User: What surface does this 82-residue minibinder cover on its target, a pyridoxamine 5'-phosphate oxidase N-terminal domain-containing protein from Actinomycetes?

Target: MTADHLATHARDLLAANRYLTLGTVDPDGRPWTTPVYFASAGLREFYWTSQTDALHSRNLAERPQVSLVVFDSTVLPFHGRAVYATATASELAGEELDRGLRAYPARGDRNAVALTRDDVTGPSPYRLYRATATDVWVLCPRPPRQPCPLHAIDRDHRARVDLDAAPAPGGG

Starting binder: MSEEEEIEEFLAYLMGWARVVVKEGTMSPKEALRSMFRRVRRRIKDPELQRRAMRKLARDFRRFLKKHGFDTSEVEELIEEV

Backbone model:
């Protein structure tokens, strides 16, 4: 098992899940958690829409350091799968908004249509947000109640994903 | 800001909200229009202003739905009630 396997595992998890859970910090220093529909660009950029007056939106406007997790809650115990990130989040504007709208595609599972600039600017209550990851981990893959193949560690642990690694060749 | 400007800003807010929830598929067009009508009834009590606001929303929303290929059949009944 190699570092490229961890990045592939992370990409598969992001593709298989529609929501991330965002961690923000409120004005009193308390954690706040919010599930959001998201799209990712690679392993570094995560996009979602939210209303600007939502607490998580107001929190990140003051404290842009955020955390996030994407996990599959449907698996049996001891089969946990998750992607974790630390990131900096912001509301997008200008050229970054245009770039984000191209990266935030329509979600086709309910006749969804791609958003345009007008949907997330001006009088609209919605904006487009991006979290840019500084570090990404996965829950290290391991057989139930057995050591992980990669580290020989016999407990749940996070394995760092090398964001600069080249994609695995030809992996179907 | 004049009362008329405040109403126009409110209607633009509602349309912005409705476009996003419908495009992202979290609400049907029928549900979104009902929600906008309810919010207008709560905010605007003058019957003539209320009716004009609901008619403007209905026309703008129908145009939006047609522009983006959404079926309008379920909302046409609601529009006729305004």
């Amino acid at each position: 098992m190699t570092a490229d396997h961890l990045a592939t595992h992370a990409r598969d998890l992001l593709a298989a899940n529609r929501y991330l859970t965002l961690g923000t910090v409120d004005p009193d220093g308390r954690p706040w958690t919010t599930p959001v529909y998201f799209a990712s660009a690679g392993l570094r950029e995560f996009y979602w829409t939210s209303q600007t007056d939502a607490l998580h939106s107001r929190n990140l406007a003051e404290r842009p350091q955020v955390s996030l997790v994407v996990f599959d809650s449907t698996v049996l115990p001891f089969h946990g799968r998750a992607v974790y990130a630390t990131a900096t989040a912001s509301e997008l504007a200008g050229e970054e908004l245009d770039r984000g709208l191209r990266a935030y595609p329509a979600r086709g599972d309910r006749n969804a249509v791609a958003l345009t600039r007008d949907d997330v600017t001006g009088p609209s209550p919605y904006r487009l947000y991006r979290a840019t990851a500084t570090d990404v981990w996965v829950l290290c893959p391991r057989p139930p109640r057995q050591p992980c193949p990669l580290h020989a560690i016999d407990r749940d642990h996070r394995a760092r994903v090398d964001l600069d690694a080249a994609p695995a060749p030809g992996g179907g | 800001m004049s009362e008329e400007e405040e109403i126009e800003e409110f209607l633009a807010y509602l349309m912005g909200w409705a476009r996003v929830v419908v495009k992202e598929g979290t609400m049907s067009p029928k549900e979104a229009l009902r929600s906008m009508f309810r919010r207008v009834r709560r905010r605007i009590k003058d019957p003539e202003l209320q009716r004009r606001a609901m008619r403007k929303l209905a026309r703008d929303f129908r145009r939006f739905l047609k522009k983006h290929g959404f079926d309008t059949s379920e909302v046409e009944e609601l529009i006729e009630e305004v």

Model: It covers a patch made largely of loops, from target Tyr104 to Tyr126, with Asp118 and Asp119 on a helix and Thr49 and Gln51 in a nearby strand. The binder meets it mainly through its first helix. All structures and outcomes here are computed, with effects on binding judged from modelled interfaces rather than measured.

User: In that first helix, binder Val21 rests against target Tyr126. What does p.Val21Met do?

Model: It comes out far behind the starting design in the prediction. The variant has no reliable placement on the target, perhaps because methionine is too long for the space beside the ring.

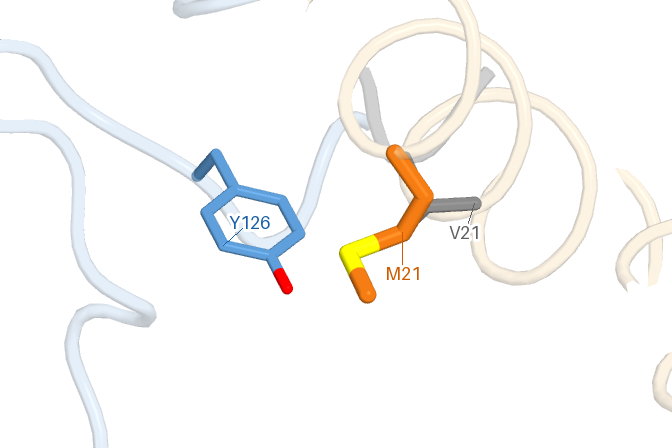
Binder p.Val21Met beside target Tyr126, with the old side chain gray, the new one orange and the target blue. Each close-up shows one of several predicted models, with close polar atoms joined by dashes; the text counts only contacts that most of the models share.

User: Binder Val20 lies against target Asp119 and Tyr126. What about p.Val20Leu?

Model: The calculation strongly disfavors it, and no convincing complex emerges. Both residues are hydrophobic, so leucine's extra length and different branching are the likely problem.

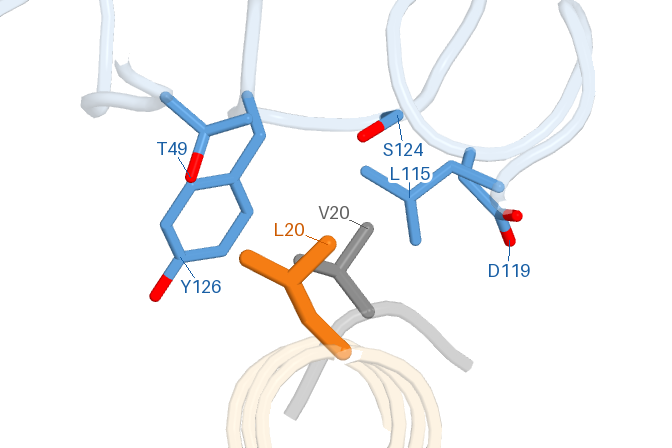
Binder p.Val20Leu with target Thr49, Leu115, Asp119, Ser124 and Tyr126.

User: And p.Tyr13Ile, where the binder's tyrosine touches target Pro125?

Model: It is predicted to diminish binding greatly, leaving the binder's position uncertain. Aromatic rings often stack well on proline, which branched isoleucine probably cannot imitate.

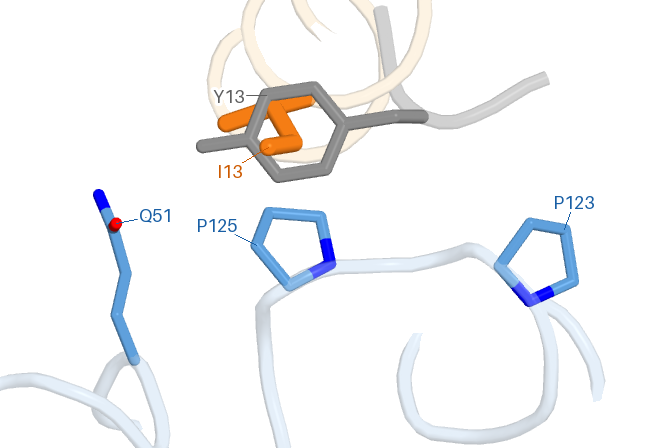
Binder p.Tyr13Ile with target Gln51, Pro123 and Pro125.

User: His68, in the binder's third helix, only grazes target Val113. How does p.His68Asn fare?

Model: It comes out ahead in the prediction and becomes the parent, the design on which substitutions are now made. Asn68 also just brushes Val113, while binder Lys23 gains a hydrogen bond to the backbone of target Ala114. The benefit may therefore be indirect.

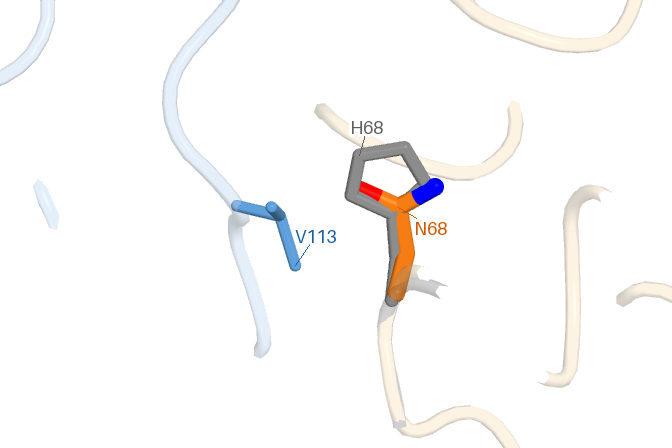
Binder p.His68Asn beside target Val113.

User: Back in the first helix, Arg19 hydrogen-bonds to the backbone of target Asp118 and lies against Asp119, forming a salt bridge. What happens with p.Arg19His?

Model: This variant falls far behind the parent in the prediction. His19 hardly reaches Asp119, and binder Lys23 loses its bond to target Ala114. Histidine, shorter and mostly neutral, seems unable to supply arginine's reach and charge.

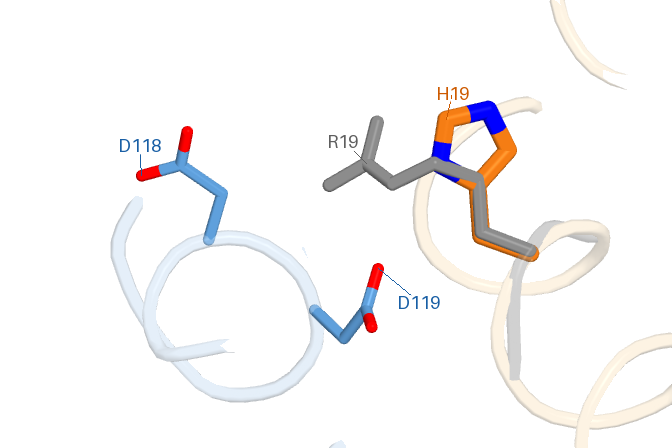
Binder p.Arg19His with target Asp118 and Asp119.

User: Binder Trp17 sits against target Pro125 and Tyr126. What does p.Trp17Met give?

Model: It is disfavored by the calculation. Met17 keeps Tyr126 but loses Pro125. Binder Val20 and Glu24 gain packing against target Thr49, and binder Thr26 against target Tyr37, while binder Ala12, Lys23 and Glu24 lose their respective contacts with Pro123, Ala114 and Leu115. Removing the flat ring may let the helix shift.

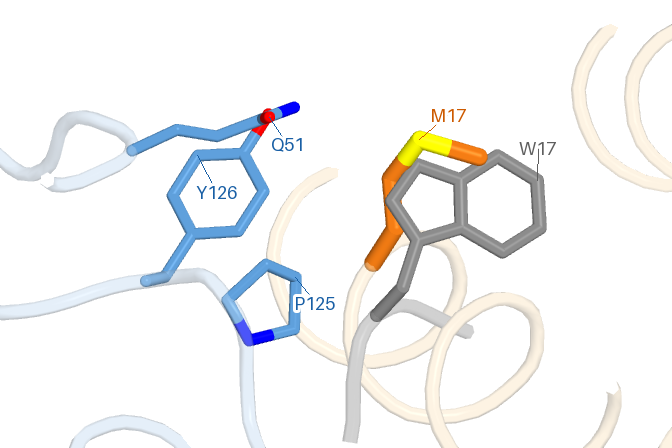
Binder p.Trp17Met with target Gln51, Pro125 and Tyr126.

User: What about p.Gly16His? That binder glycine makes only glancing contact with target Asp119, Ser124 and Pro125.

Model: Predicted binding diminishes sharply, with no dependable bound arrangement. Glycine probably lets the helix approach closely where a ring cannot fit.

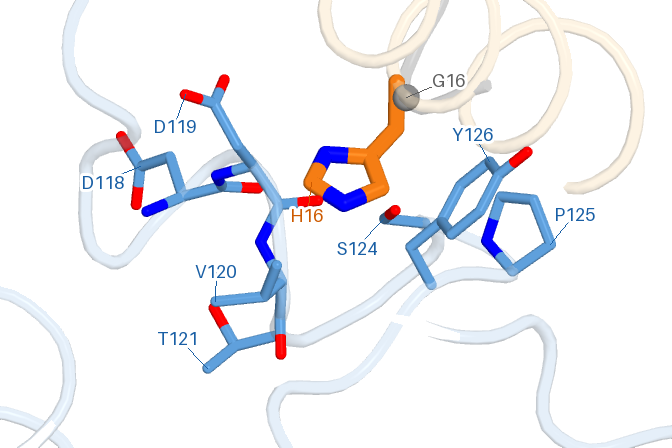
Binder p.Gly16His overlaid on the parent's pose, with target residues including Asp119, Ser124 and Pro125.

User: How does p.Arg19Tyr do, replacing the binder arginine that engages target Asp118 and Asp119?

Model: It is heavily disfavored by the calculation, and its placement is unresolved. Tyrosine can donate a hydrogen bond, but presumably cannot make up for the missing salt bridge.

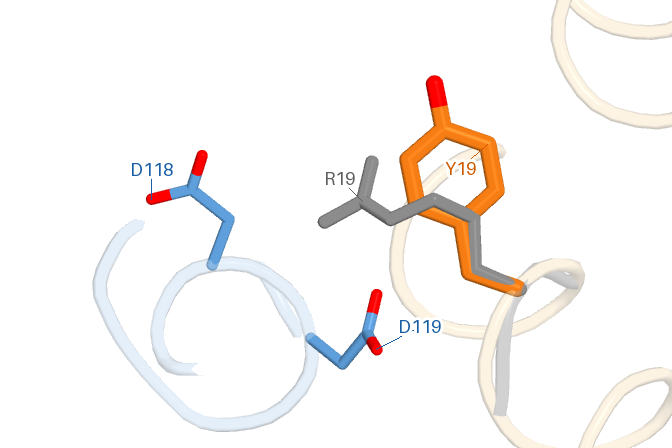
Binder p.Arg19Tyr overlaid on the parent's pose, with target Asp118 and Asp119.

User: Binder Glu24 hydrogen-bonds to target Thr49 and Tyr104, touches Leu115, and bonds through its own backbone to Arg110. What follows from p.Glu24Asp?

Model: The variant comes out behind in the prediction. Asp24 gives up those contacts and rests against target Arg107. The charge is unchanged, so the shorter side chain probably fails to reach the hydroxyl groups.

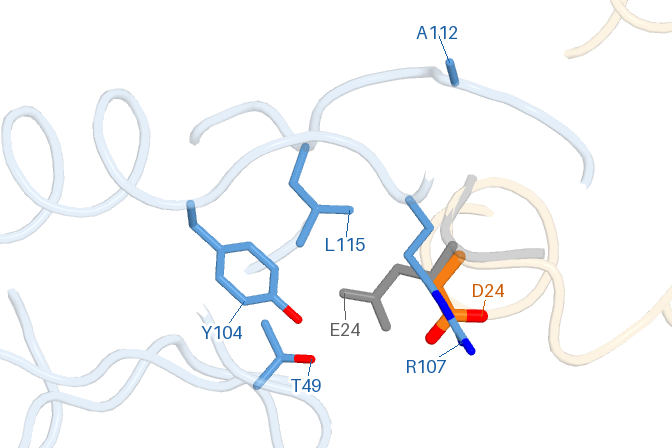
Binder p.Glu24Asp with target Thr49, Tyr104, Arg107 and Leu115.

User: Binder Lys23 lies along target Val113, Leu115 and Asp119, bonding to the Ala114 backbone and pairing with Asp119's charge. What about p.Lys23Ala?

Model: It is predicted to diminish binding severely, and no trustworthy pose results. Alanine lacks both the long hydrocarbon stem and the charged tip, and either loss could matter.

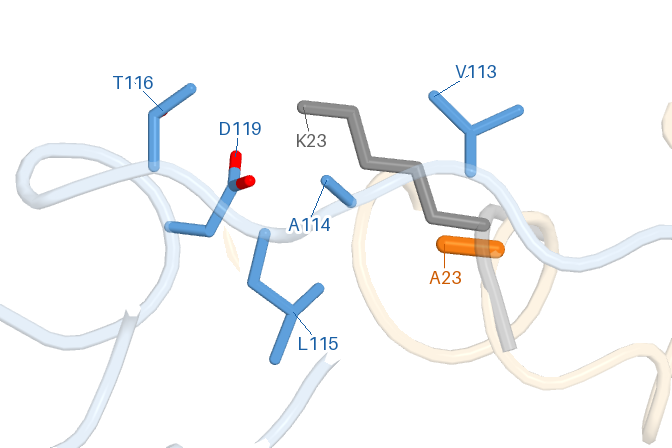
Binder p.Lys23Ala overlaid on the parent's pose, with target Val113, Ala114, Leu115 and Asp119.

User: And p.Arg19Val, at the binder's link to target Asp118 and Asp119?

Model: The prediction puts it far behind. Val19 scarcely meets Asp119, and binder Ala12, Trp17 and Val21 lose their respective packing against target Pro123, Pro125 and Tyr126. Binder Tyr13 gains a hydrogen bond to target Gln51, and binder Thr26 meets target Tyr37, but these apparently cannot replace a long, positive side chain.

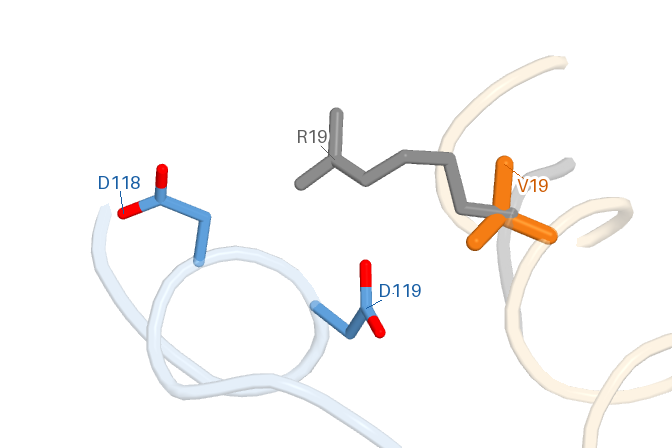
Binder p.Arg19Val with target Asp118 and Asp119.

User: What does p.Glu24Pro do, where the binder's glutamate bonds to target Thr49, Tyr104 and Arg110?

Model: The calculation disfavors it by a wide margin and settles on no clear complex. Proline has no polar side chain for the hydroxyls and may also distort the helix.

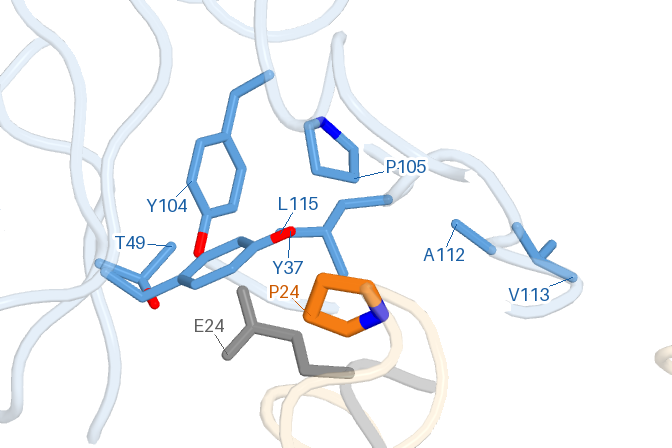
Binder p.Glu24Pro with target residues including Thr49, Tyr104 and Leu115.

User: Binder Ala12 touches target Pro123. How about p.Ala12Glu?

Model: Predicted binding is essentially unchanged, so the parent stays. Glu12 still touches Pro123, suggesting room for a longer side chain but little use for its charge.

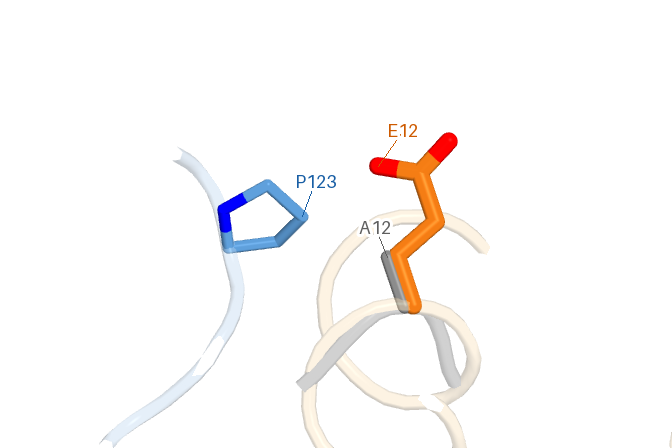
Binder p.Ala12Glu beside target Pro123.

User: What about p.Trp17Phe, at the binder tryptophan against target Pro125 and Tyr126?

Model: It is predicted to boost binding and joins Asn68 in the parent. Phe17 keeps Pro125 but no longer packs against Tyr126. Together with the methionine result, this suggests that an aromatic ring suits the site, though the contacts do not explain why the smaller ring does better.

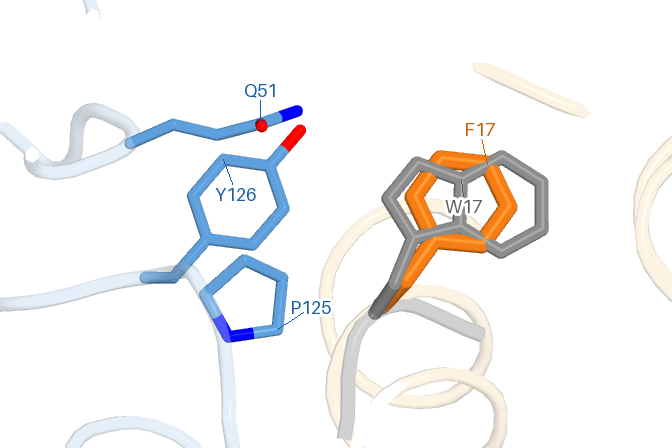
Binder p.Trp17Phe with target Gln51, Pro125 and Tyr126.

User: In this parent, Arg19 still bonds to the target's Asp118 backbone and pairs with Asp119. What does p.Arg19Glu do?

Model: It lands far behind in the prediction, without a well-defined bound position. A negative charge beside these aspartates probably turns attraction into repulsion.

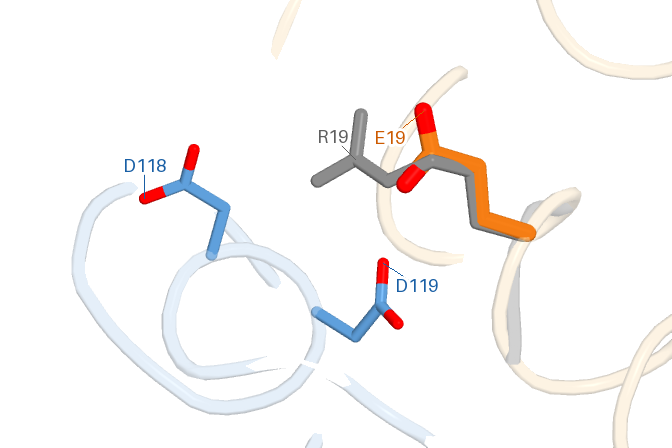
Binder p.Arg19Glu overlaid on the parent's pose, with target Asp118 and Asp119.

User: Binder Glu24 now hydrogen-bonds to target Thr49 and Tyr104 and nestles against both, as well as Leu115. How does p.Glu24Gln fare?

Model: The calculation favors it, and it is carried into the parent. Gln24 preserves those hydrogen bonds and the Leu115 contact, though not the other packing. Glutamine has glutamate's reach without its charge, which may make it less costly to shield from water.

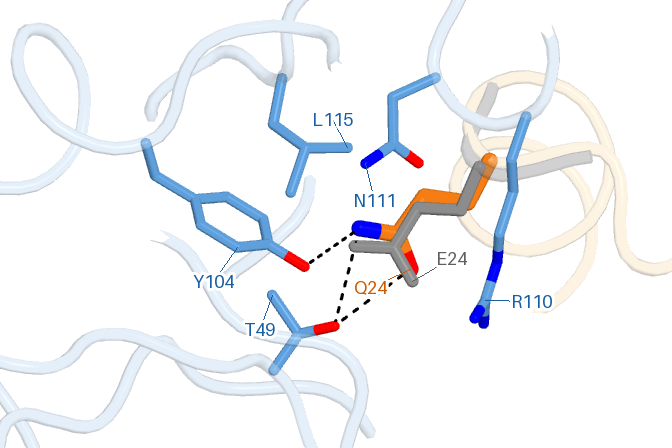
Binder p.Glu24Gln with target Thr49, Tyr104, Arg110, Asn111 and Leu115.

User: Glu80, in the binder's fourth helix, has no consistent contact with the target. What about p.Glu80Arg?

Model: It comes out about level in the prediction and is not kept. Arg80 makes no lasting contact either, so the charge reversal is probably too distant to matter.

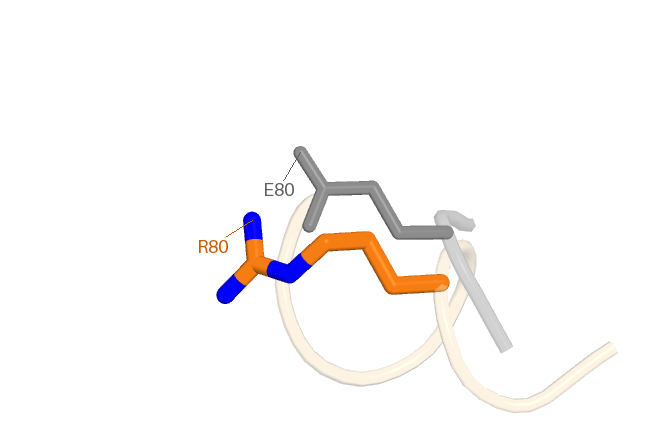
Binder p.Glu80Arg, with no target residue near enough to draw.

User: Binder Phe17 rests on target Pro125. What happens with p.Phe17Ile?

Model: It is strongly disfavored by the calculation. Ile17 touches both Pro125 and Tyr126, so the contacts alone do not explain the drop. As with methionine, the missing aromatic face may be responsible.

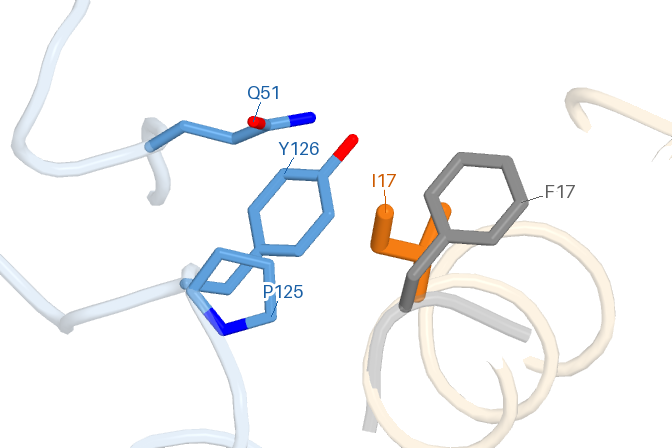
Binder p.Phe17Ile with target Gln51, Pro125 and Tyr126.

User: Which design is best overall?

Model: The one carrying p.Trp17Phe, p.Glu24Gln and p.His68Asn. It comes out far ahead of the start in the prediction, with a confidently modelled interface.

Final binder: MSEEEEIEEFLAYLMGFARVVVKQGTMSPKEALRSMFRRVRRRIKDPELQRRAMRKLARDFRRFLKKNGFDTSEVEELIEEV

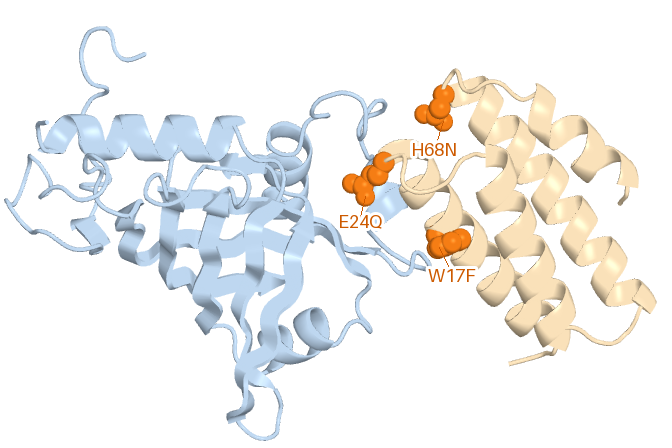
The whole final complex, with the target pale blue, the binder pale orange and side chains that differ from the start as orange spheres.

User: What does this target want from a binder?

Model: The predictions favor an interface carried by the first helix. Long, positive side chains at binder Arg19 and Lys23 pair with target Asp119 and bond to the nearby backbone. Neutral Gln24 on the binder reaches target Thr49 and Tyr104. Aromatic rings at binder positions 13 and 17 meet target Pro125, with phenylalanine preferred at 17, while compact valines at 20 and 21 sit against target Tyr126. Outside that helix, binder Phe70 touches target Val113, though its contribution is untested, and asparagine is favored over histidine at binder position 68.

The predictions argue against bulk at binder position 16, longer side chains at 20 and 21, nonaromatic residues at 13 and 17, loss of the long positive side chains at 19 and 23, and aspartate or proline at 24.